# Reading a minibinder's interface with a SinR family protein

The target is a SinR family protein from Pasteurellaceae, possibly just one domain of it, and the binder is a 75-residue minibinder. Every structure and effect on binding here is a model's informed guess, and none has been measured.

Target sequence: MSKKFIVFVDEEFTKEERNAITTHFKNRYAYWHWIGNVWLLTTSREDDTTNSIRNEMMSLVNRGSIVVLDVSQSSGWSAFGSKKKFEWLHNNWSKKPESFPELDDSPQF

Starting design: GIKKELNMKVYFDKKTKRWYADIAISVTEGDEGEGDAYSISAKTEANLKKKVARFFKKNPKAAALFVPFLARQNQ

This is the structural model for those sequences.
């Protein structure tokens, strides 16, 4: 079962610190980072937890505020902005049935 | 602008005694972006190569990005 996480950092994180985090996440997780202090992550690895992700981030940046939420059991999402950025959410965040095609237009019930 | 990239790392893990191909695919614009990460493994390197070939056959957009990855590795 795929796990879902939301990662937040505070405004004190620098561009360089955020880029180091992004580089780490892009090599280990499916990730979404279109909001500057927010990453959405998915993974199927049993060892990935809120604590393990926080610890990975602490090894990259040793100060500031970090919050990691496990949202694996959350349903649905809603967004506003550029539609092409939301394709990832359809593919990686959606709870829609497996039989749907690559682009999922199923209405919410 | 928009940058689409695939990176792949192949290695043998002595703890599991398996060969791995970790594939990362990203679409980025400046410091922002999104991506997917895959890990494929097999007991032998030959079987890993077969599984990786099957992955690219099923994922033609990824296969198109593999060509420039190989070009970068040969420099």
């Amino acid at each position: 079962m795929s796990k879902k996480f939301i990662v937040f950092v505070d405004e004190e994180f620098t561009k360089e610190e955020r880029n180091a985090i992004t580089t780490h996440f892009k090599n280990r997780y499916a990730y979404w980072h279109w909001i500057g202090n927010v990453w959405l992550l998915t993974t199927s690895r049993e060892d990935d937890t809120t604590n393990s992700i926080r610890n990975e981030m602490m090894s990259l940046v040793n100060r500031g505020s970090i919050v990691v939420l496990d949202v694996s059991q959350s349903s649905g999402w809603s967004a506003f902005g550029s539609k092409k950025k939301f394709e990832w959410l359809h593919n990686n965040w959606s709870k829609k049935p497996e039989s749907f095609p690559e682009l999922d237009d199923s209405p919410q019930f | 602008g928009i940058k689409k990239e695939l990176n792949m790392k192949v290695y043998f893990d002595k703890k599991t005694k398996r060969w791995y191909a970790d594939i990362a695919i990203s679409v980025t614009e400046g410091d922002e972006g999104e991506g997917d990460a895959y890990s494929i493994s097999a007991k032998t390197e030959a079987n890993l190569k077969k599984k990786v070939a099957r992955f690219f056959k099923k994922n033609p957009k990824a296969a198109a990005l593999f060509v420039p990855f190989l070009a970068r590795q040969n420099q």

The binder's third strand lies alongside a strand of the target, with binder Gly33 and Gly35 forming backbone hydrogen bonds to target His33 and Tyr31, respectively. Between the glycines, Glu34 rests against the target's Trp32, Trp34 and Trp88, and hydrogen-bonds to Trp34.

On one side, binder Glu29 and Glu32 also touch target Trp34, while binder Asp31 forms a salt bridge with Lys15 and a hydrogen bond with Asn19 on a target helix. On the other, binder Asp36 hydrogen-bonds to target Asn92, and Ala37 meets target Arg28 and Tyr29.

Each mutant is made from the working design, the best so far, and compared with it.

## The binder's third strand

Does A37S improve predicted binding? No, it makes it worse. Alanine touches the target's Arg28 and Tyr29, whereas serine keeps only Tyr29. The hydroxyl may be costly to bury without a good partner, and alanine stays.

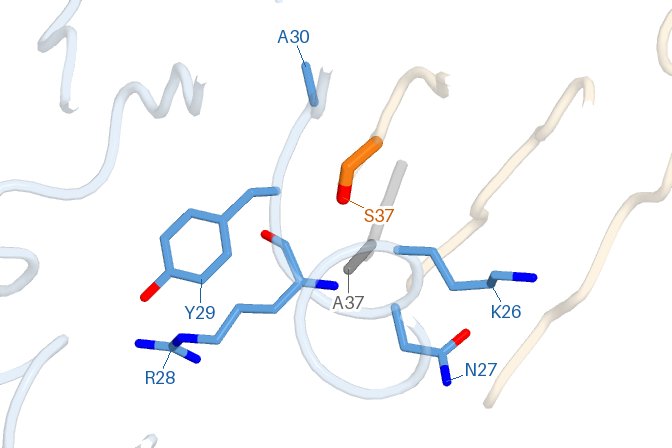
A37S beside the target's Arg28 and Tyr29, with the old side chain in gray, the new one in orange and target residues in blue. Here and below, any dashes link polar atoms that lie close in one sampled model; the description keeps to bonds found in a majority of the models.

Is E34R expected to help or hurt? It hurts badly. Glutamate lies against the target's three tryptophans, but with arginine the model cannot place the binder reliably, leaving no new contacts to read. A positive charge may be unwelcome so near the target's Lys84 and Lys85.

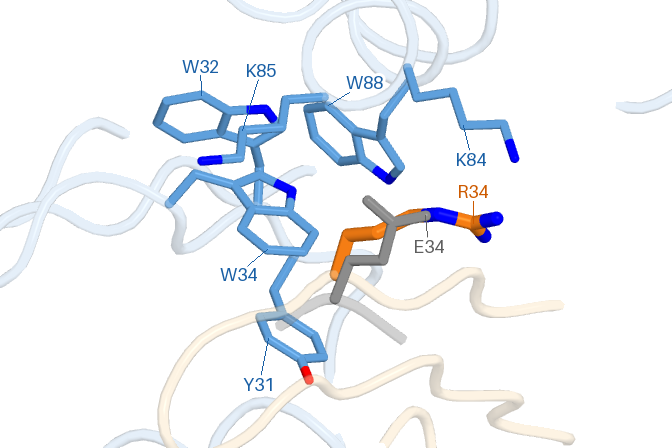
E34R with the target's Trp32, Trp34, Lys84, Lys85 and Trp88.

Is the E32H mutant a predicted improvement over the working design? No, it is on par. Histidine keeps glutamate's contact with target Trp34 and also reaches target His33. Neither the added contact nor the lost charge seems to matter much, and glutamate remains.

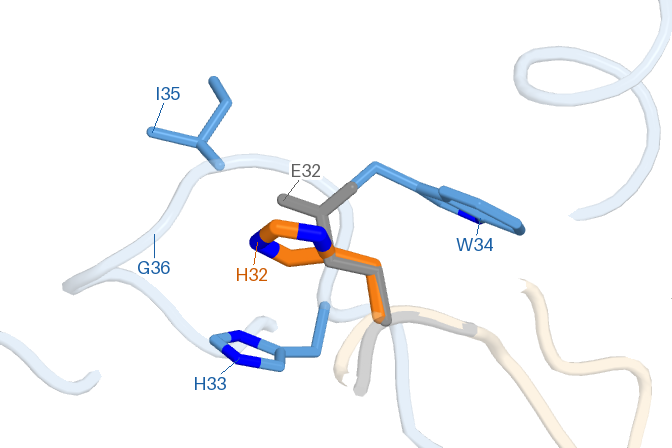
E32H next to the target's His33 and Trp34.

Does E34M improve binding in the model? Yes. Methionine gives up glutamate's hydrogen bond to target Trp34, but still lies against all three tryptophans and now meets target Lys85. A flexible, nonpolar chain probably suits these aromatic rings better than a carboxylate, which is costly to remove from water. This mutant becomes the working design.

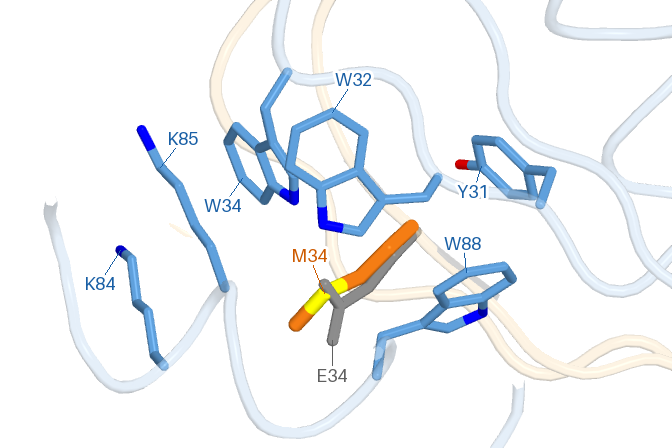
E34M among the target's Trp32, Trp34, Lys85 and Trp88.

Does G35V help or hurt computed binding? It hurts a great deal. Glycine's backbone hydrogen-bonds to target Tyr31 and Trp88, whereas the valine mutant has no dependable placement on the target. The backbones probably approach too closely here to admit a branched side chain.

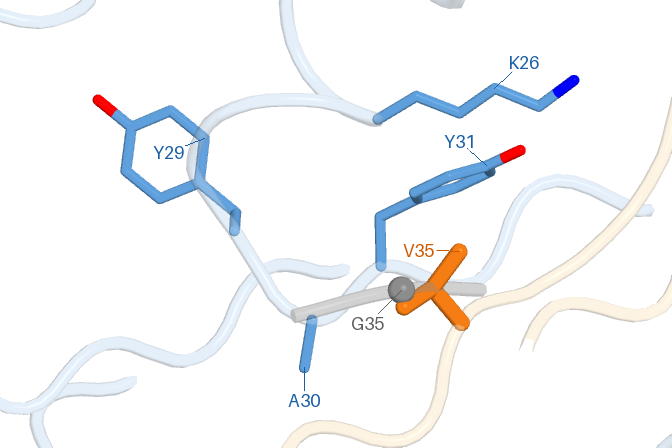
G35V near the target's Tyr29, Ala30 and Tyr31.

Is A37R expected to bind better than the working design? No, about equally. Alanine now touches only target Tyr29, while arginine lies along target Arg28, Tyr29 and Ala30 and hydrogen-bonds to the backbone of Lys26 and Asn27. It also brings its positive charge close to target Arg45, which may cancel those gains. Alanine is kept.

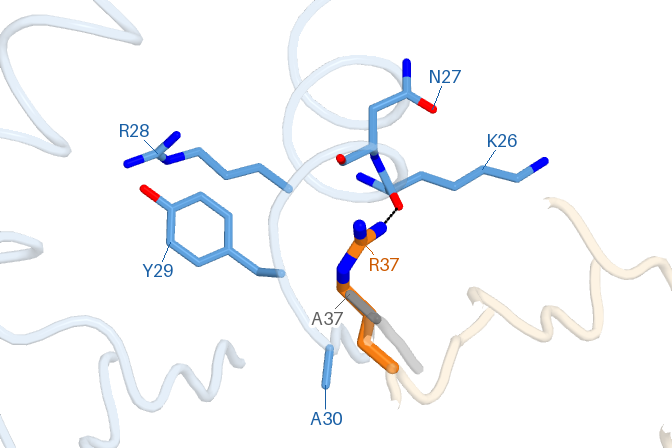
A37R with the target's residues from Lys26 to Ala30.

Does E32Y improve predicted binding? No, it is roughly neutral. Tyrosine extends the contact with target Trp34 to the neighboring His33 and Gly36. Touching more residues does not necessarily help, perhaps because the ring remains partly exposed to water.

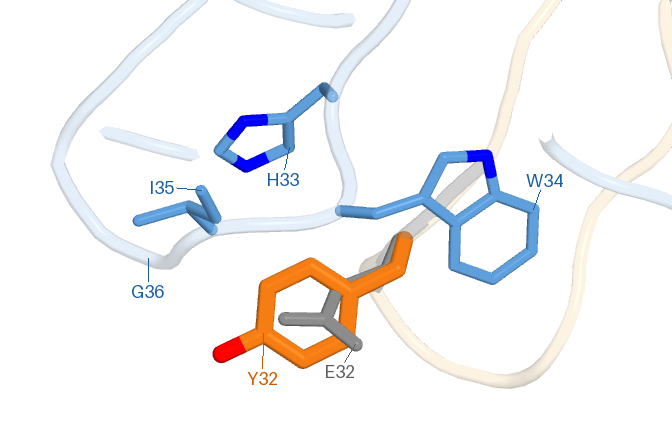
E32Y alongside the target's His33, Trp34 and Gly36.

## The second strand near the target's Asn27

In the model, does A24S help or hurt? Neither. Alanine only grazes target Lys26 and Asn27, while serine hydrogen-bonds to Asn27 and the binder shifts position. An exposed hydrogen bond often gains little because it replaces one to water, which may be the case here.

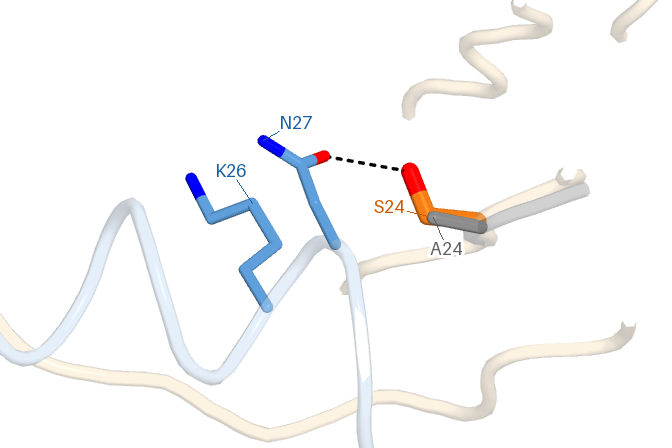
A24S opposite the target's Lys26 and Asn27.

## Along the paired strands

Is the E32L mutant a predicted advance on the working design? No, the two are level. Like histidine, leucine adds target His33 to the existing contact with Trp34. Charged, aromatic and aliphatic residues all fare alike, suggesting that this position asks little of its side chain.

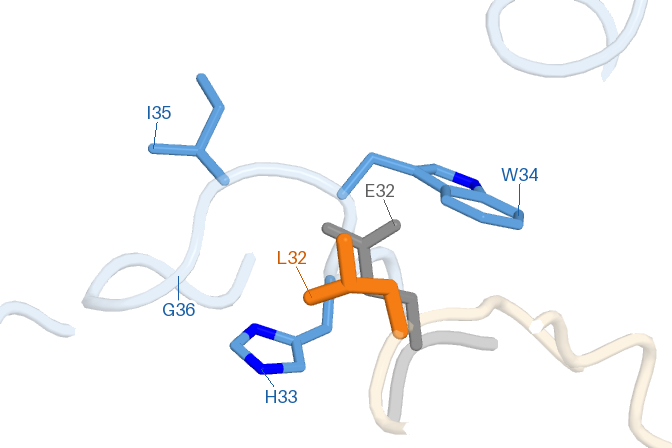
E32L beside the target's His33 and Trp34.

Does M34I improve computed binding? No, it makes it much worse. Isoleucine still touches the target's three tryptophans but loses Lys85, and the binder shifts, with this residue's backbone now hydrogen-bonding to target Tyr31. Being nonpolar is apparently not enough. Isoleucine branches next to the backbone and probably cannot settle among the rings as the longer, slimmer methionine does.

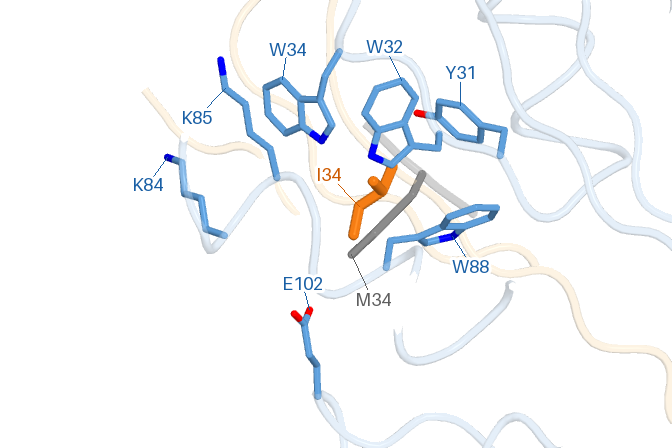
M34I with the target's Tyr31, Trp32, Trp34, Lys85 and Trp88.

Should A37E help or hurt, by prediction? It hurts. Glutamate keeps alanine's contact with target Tyr29 and adds a salt bridge to target Arg45, yet the design loses ground. The contacts alone do not explain this, though shielding a carboxylate from water beside the tyrosine may cost more than the bridge returns.

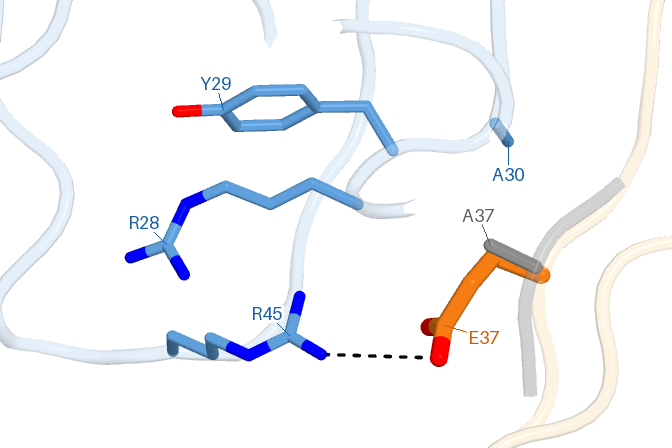
A37E with the target's Arg28, Tyr29 and Arg45.

Is the G33V mutant an improvement in modelled binding? No, it is a large step backward. Glycine pairs with the backbone of target His33. With valine, the binder sits in a different orientation, and the residue instead touches target Asn19 and hydrogen-bonds to it through the backbone. The added bulk likely prevents the original strand pairing.

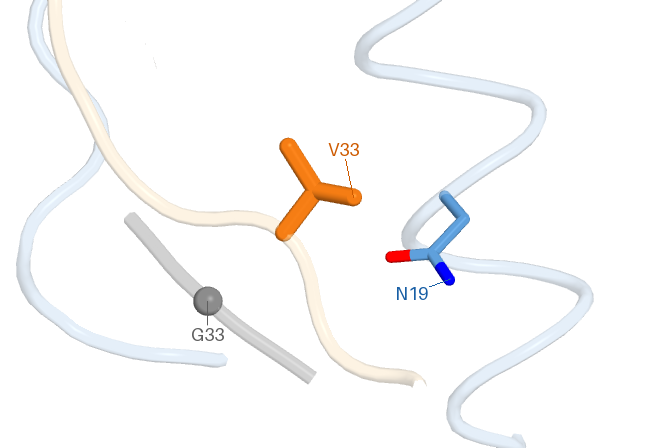
G33V near the target's Asn19, with the previous binder superimposed on the mutant's pose.

## The rim of the interface

Does I2Q improve predicted binding? No, it makes little difference. Isoleucine, in a loop at the binder's N-terminus, has no consistent contact with the target, and glutamine merely brushes target Lys84. The position seems too peripheral to contribute.

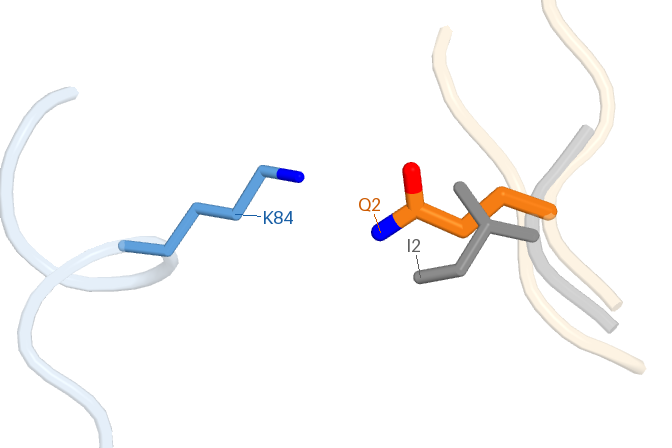
I2Q and the target's Lys84.

Does E29D help or hurt in the model? Neither. This second-strand residue touches target Trp34 as either glutamate or aspartate. The mutation shortens the side chain while preserving both charge and contact, which probably explains the even result.

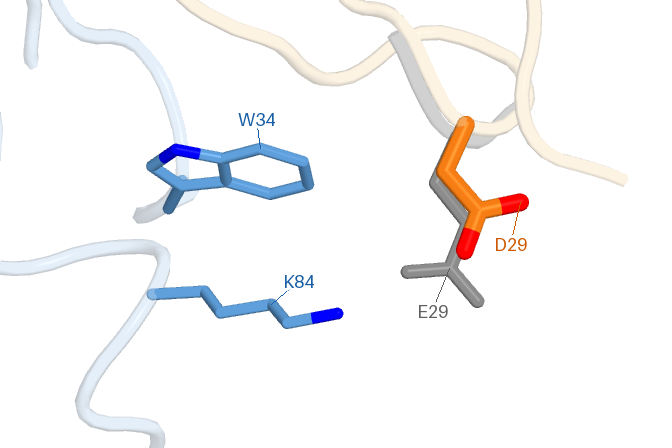
E29D near the target's Trp34 and Lys84.

With Met34 now in the binder, is E32H a predicted improvement over the working design? No, it is again on par. Histidine touches target His33 and Trp34, where glutamate touches only Trp34. Changing the nearby residue evidently leaves this position just as tolerant.

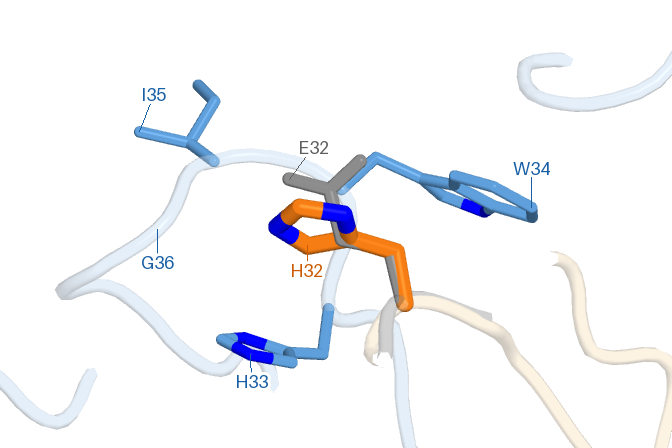
E32H with the target's His33 and Trp34.

Does T28S improve computed binding? No, it is roughly neutral. Threonine, on the second strand, has only a glancing contact with target Tyr31. Serine loses it and the binder moves somewhat, so that contact presumably contributes little.

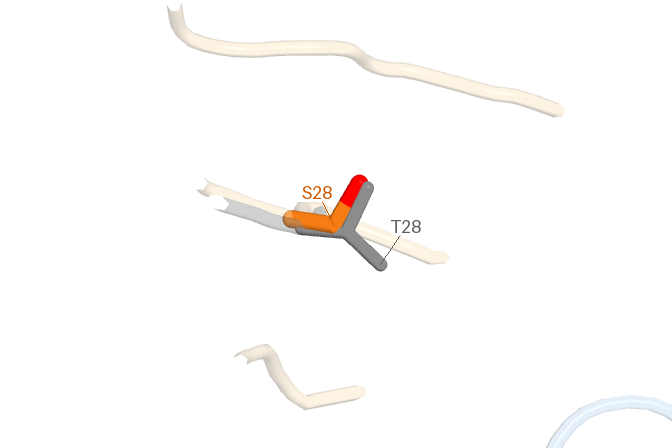
T28S with the previous binder superimposed on the mutant's pose and no target residue near enough to draw.

## Facing the target's strand and adjoining loop

Is G33A expected to help or hurt? It hurts severely. Glycine hydrogen-bonds to the backbone of target His33, but with alanine the model finds no convincing arrangement of the complex. Together with the valine result, this suggests that there is no room even for a methyl group.

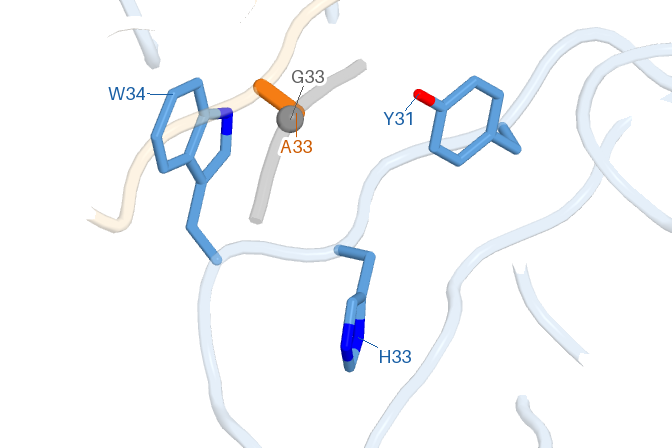
G33A superimposed on the working design's pose, with the target's Tyr31, His33 and Trp34.

Is the A37F mutant predicted to bind better than the working design? Yes, it is an improvement. Alanine touches only target Tyr29, whereas phenylalanine spreads across target Asn27, Arg28 and Tyr29. The ring probably gains by covering this surface without the polar group of serine or the charge of glutamate or arginine. The mutation is kept.

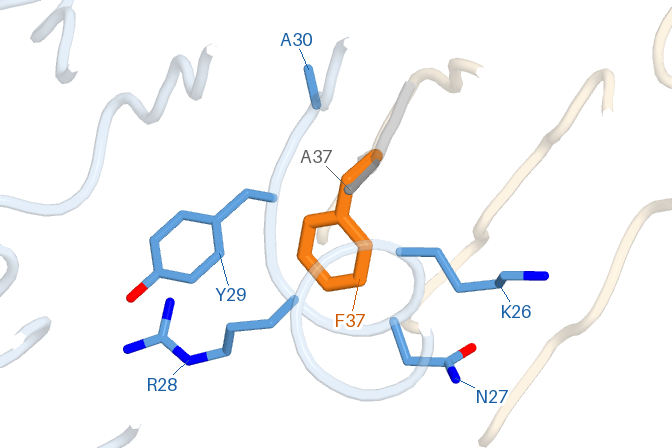
A37F beside the target's Asn27, Arg28 and Tyr29, with the previous binder superimposed on the mutant's pose.

## What this target wants from a binder

The best design overall is E34M+A37F. It is predicted to bind far better than the starting design, and its interface is modelled with confidence.

Final design: GIKKELNMKVYFDKKTKRWYADIAISVTEGDEGMGDFYSISAKTEANLKKKVARFFKKNPKAAALFVPFLARQNQ

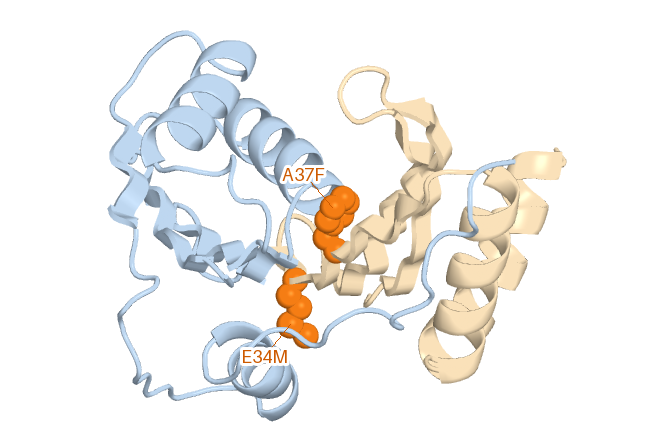
The whole final complex, with the target in pale blue, the binder in pale orange and the side chains of binder Met34 and Phe37 as orange spheres.

The predictions favor a binder strand that pairs closely with the target's Tyr31 and His33, using glycine at binder positions 33 and 35. Alanine or valine at 33, and valine at 35, are strongly disfavored.

At binder position 34, they favor a flexible, unbranched, nonpolar side chain among the target's Trp32, Trp34 and Trp88. Methionine does best of those tried, while isoleucine and arginine are the ones to avoid. At position 37, they favor a nonpolar ring over the target's Asn27, Arg28 and Tyr29. Arginine brings no gain there, and serine and glutamate do worse than alanine.

Binder Asp31 and Asp36 keep their polar contacts with the target's helices, but neither is mutated, so their importance is untested. Positions 2, 24, 28, 29 and 32 tolerate the mutations tried without benefiting. The predicted gains come from well-fitted nonpolar side chains on an undisturbed strand pairing, while added hydrogen bonds and salt bridges bring none in these mutants.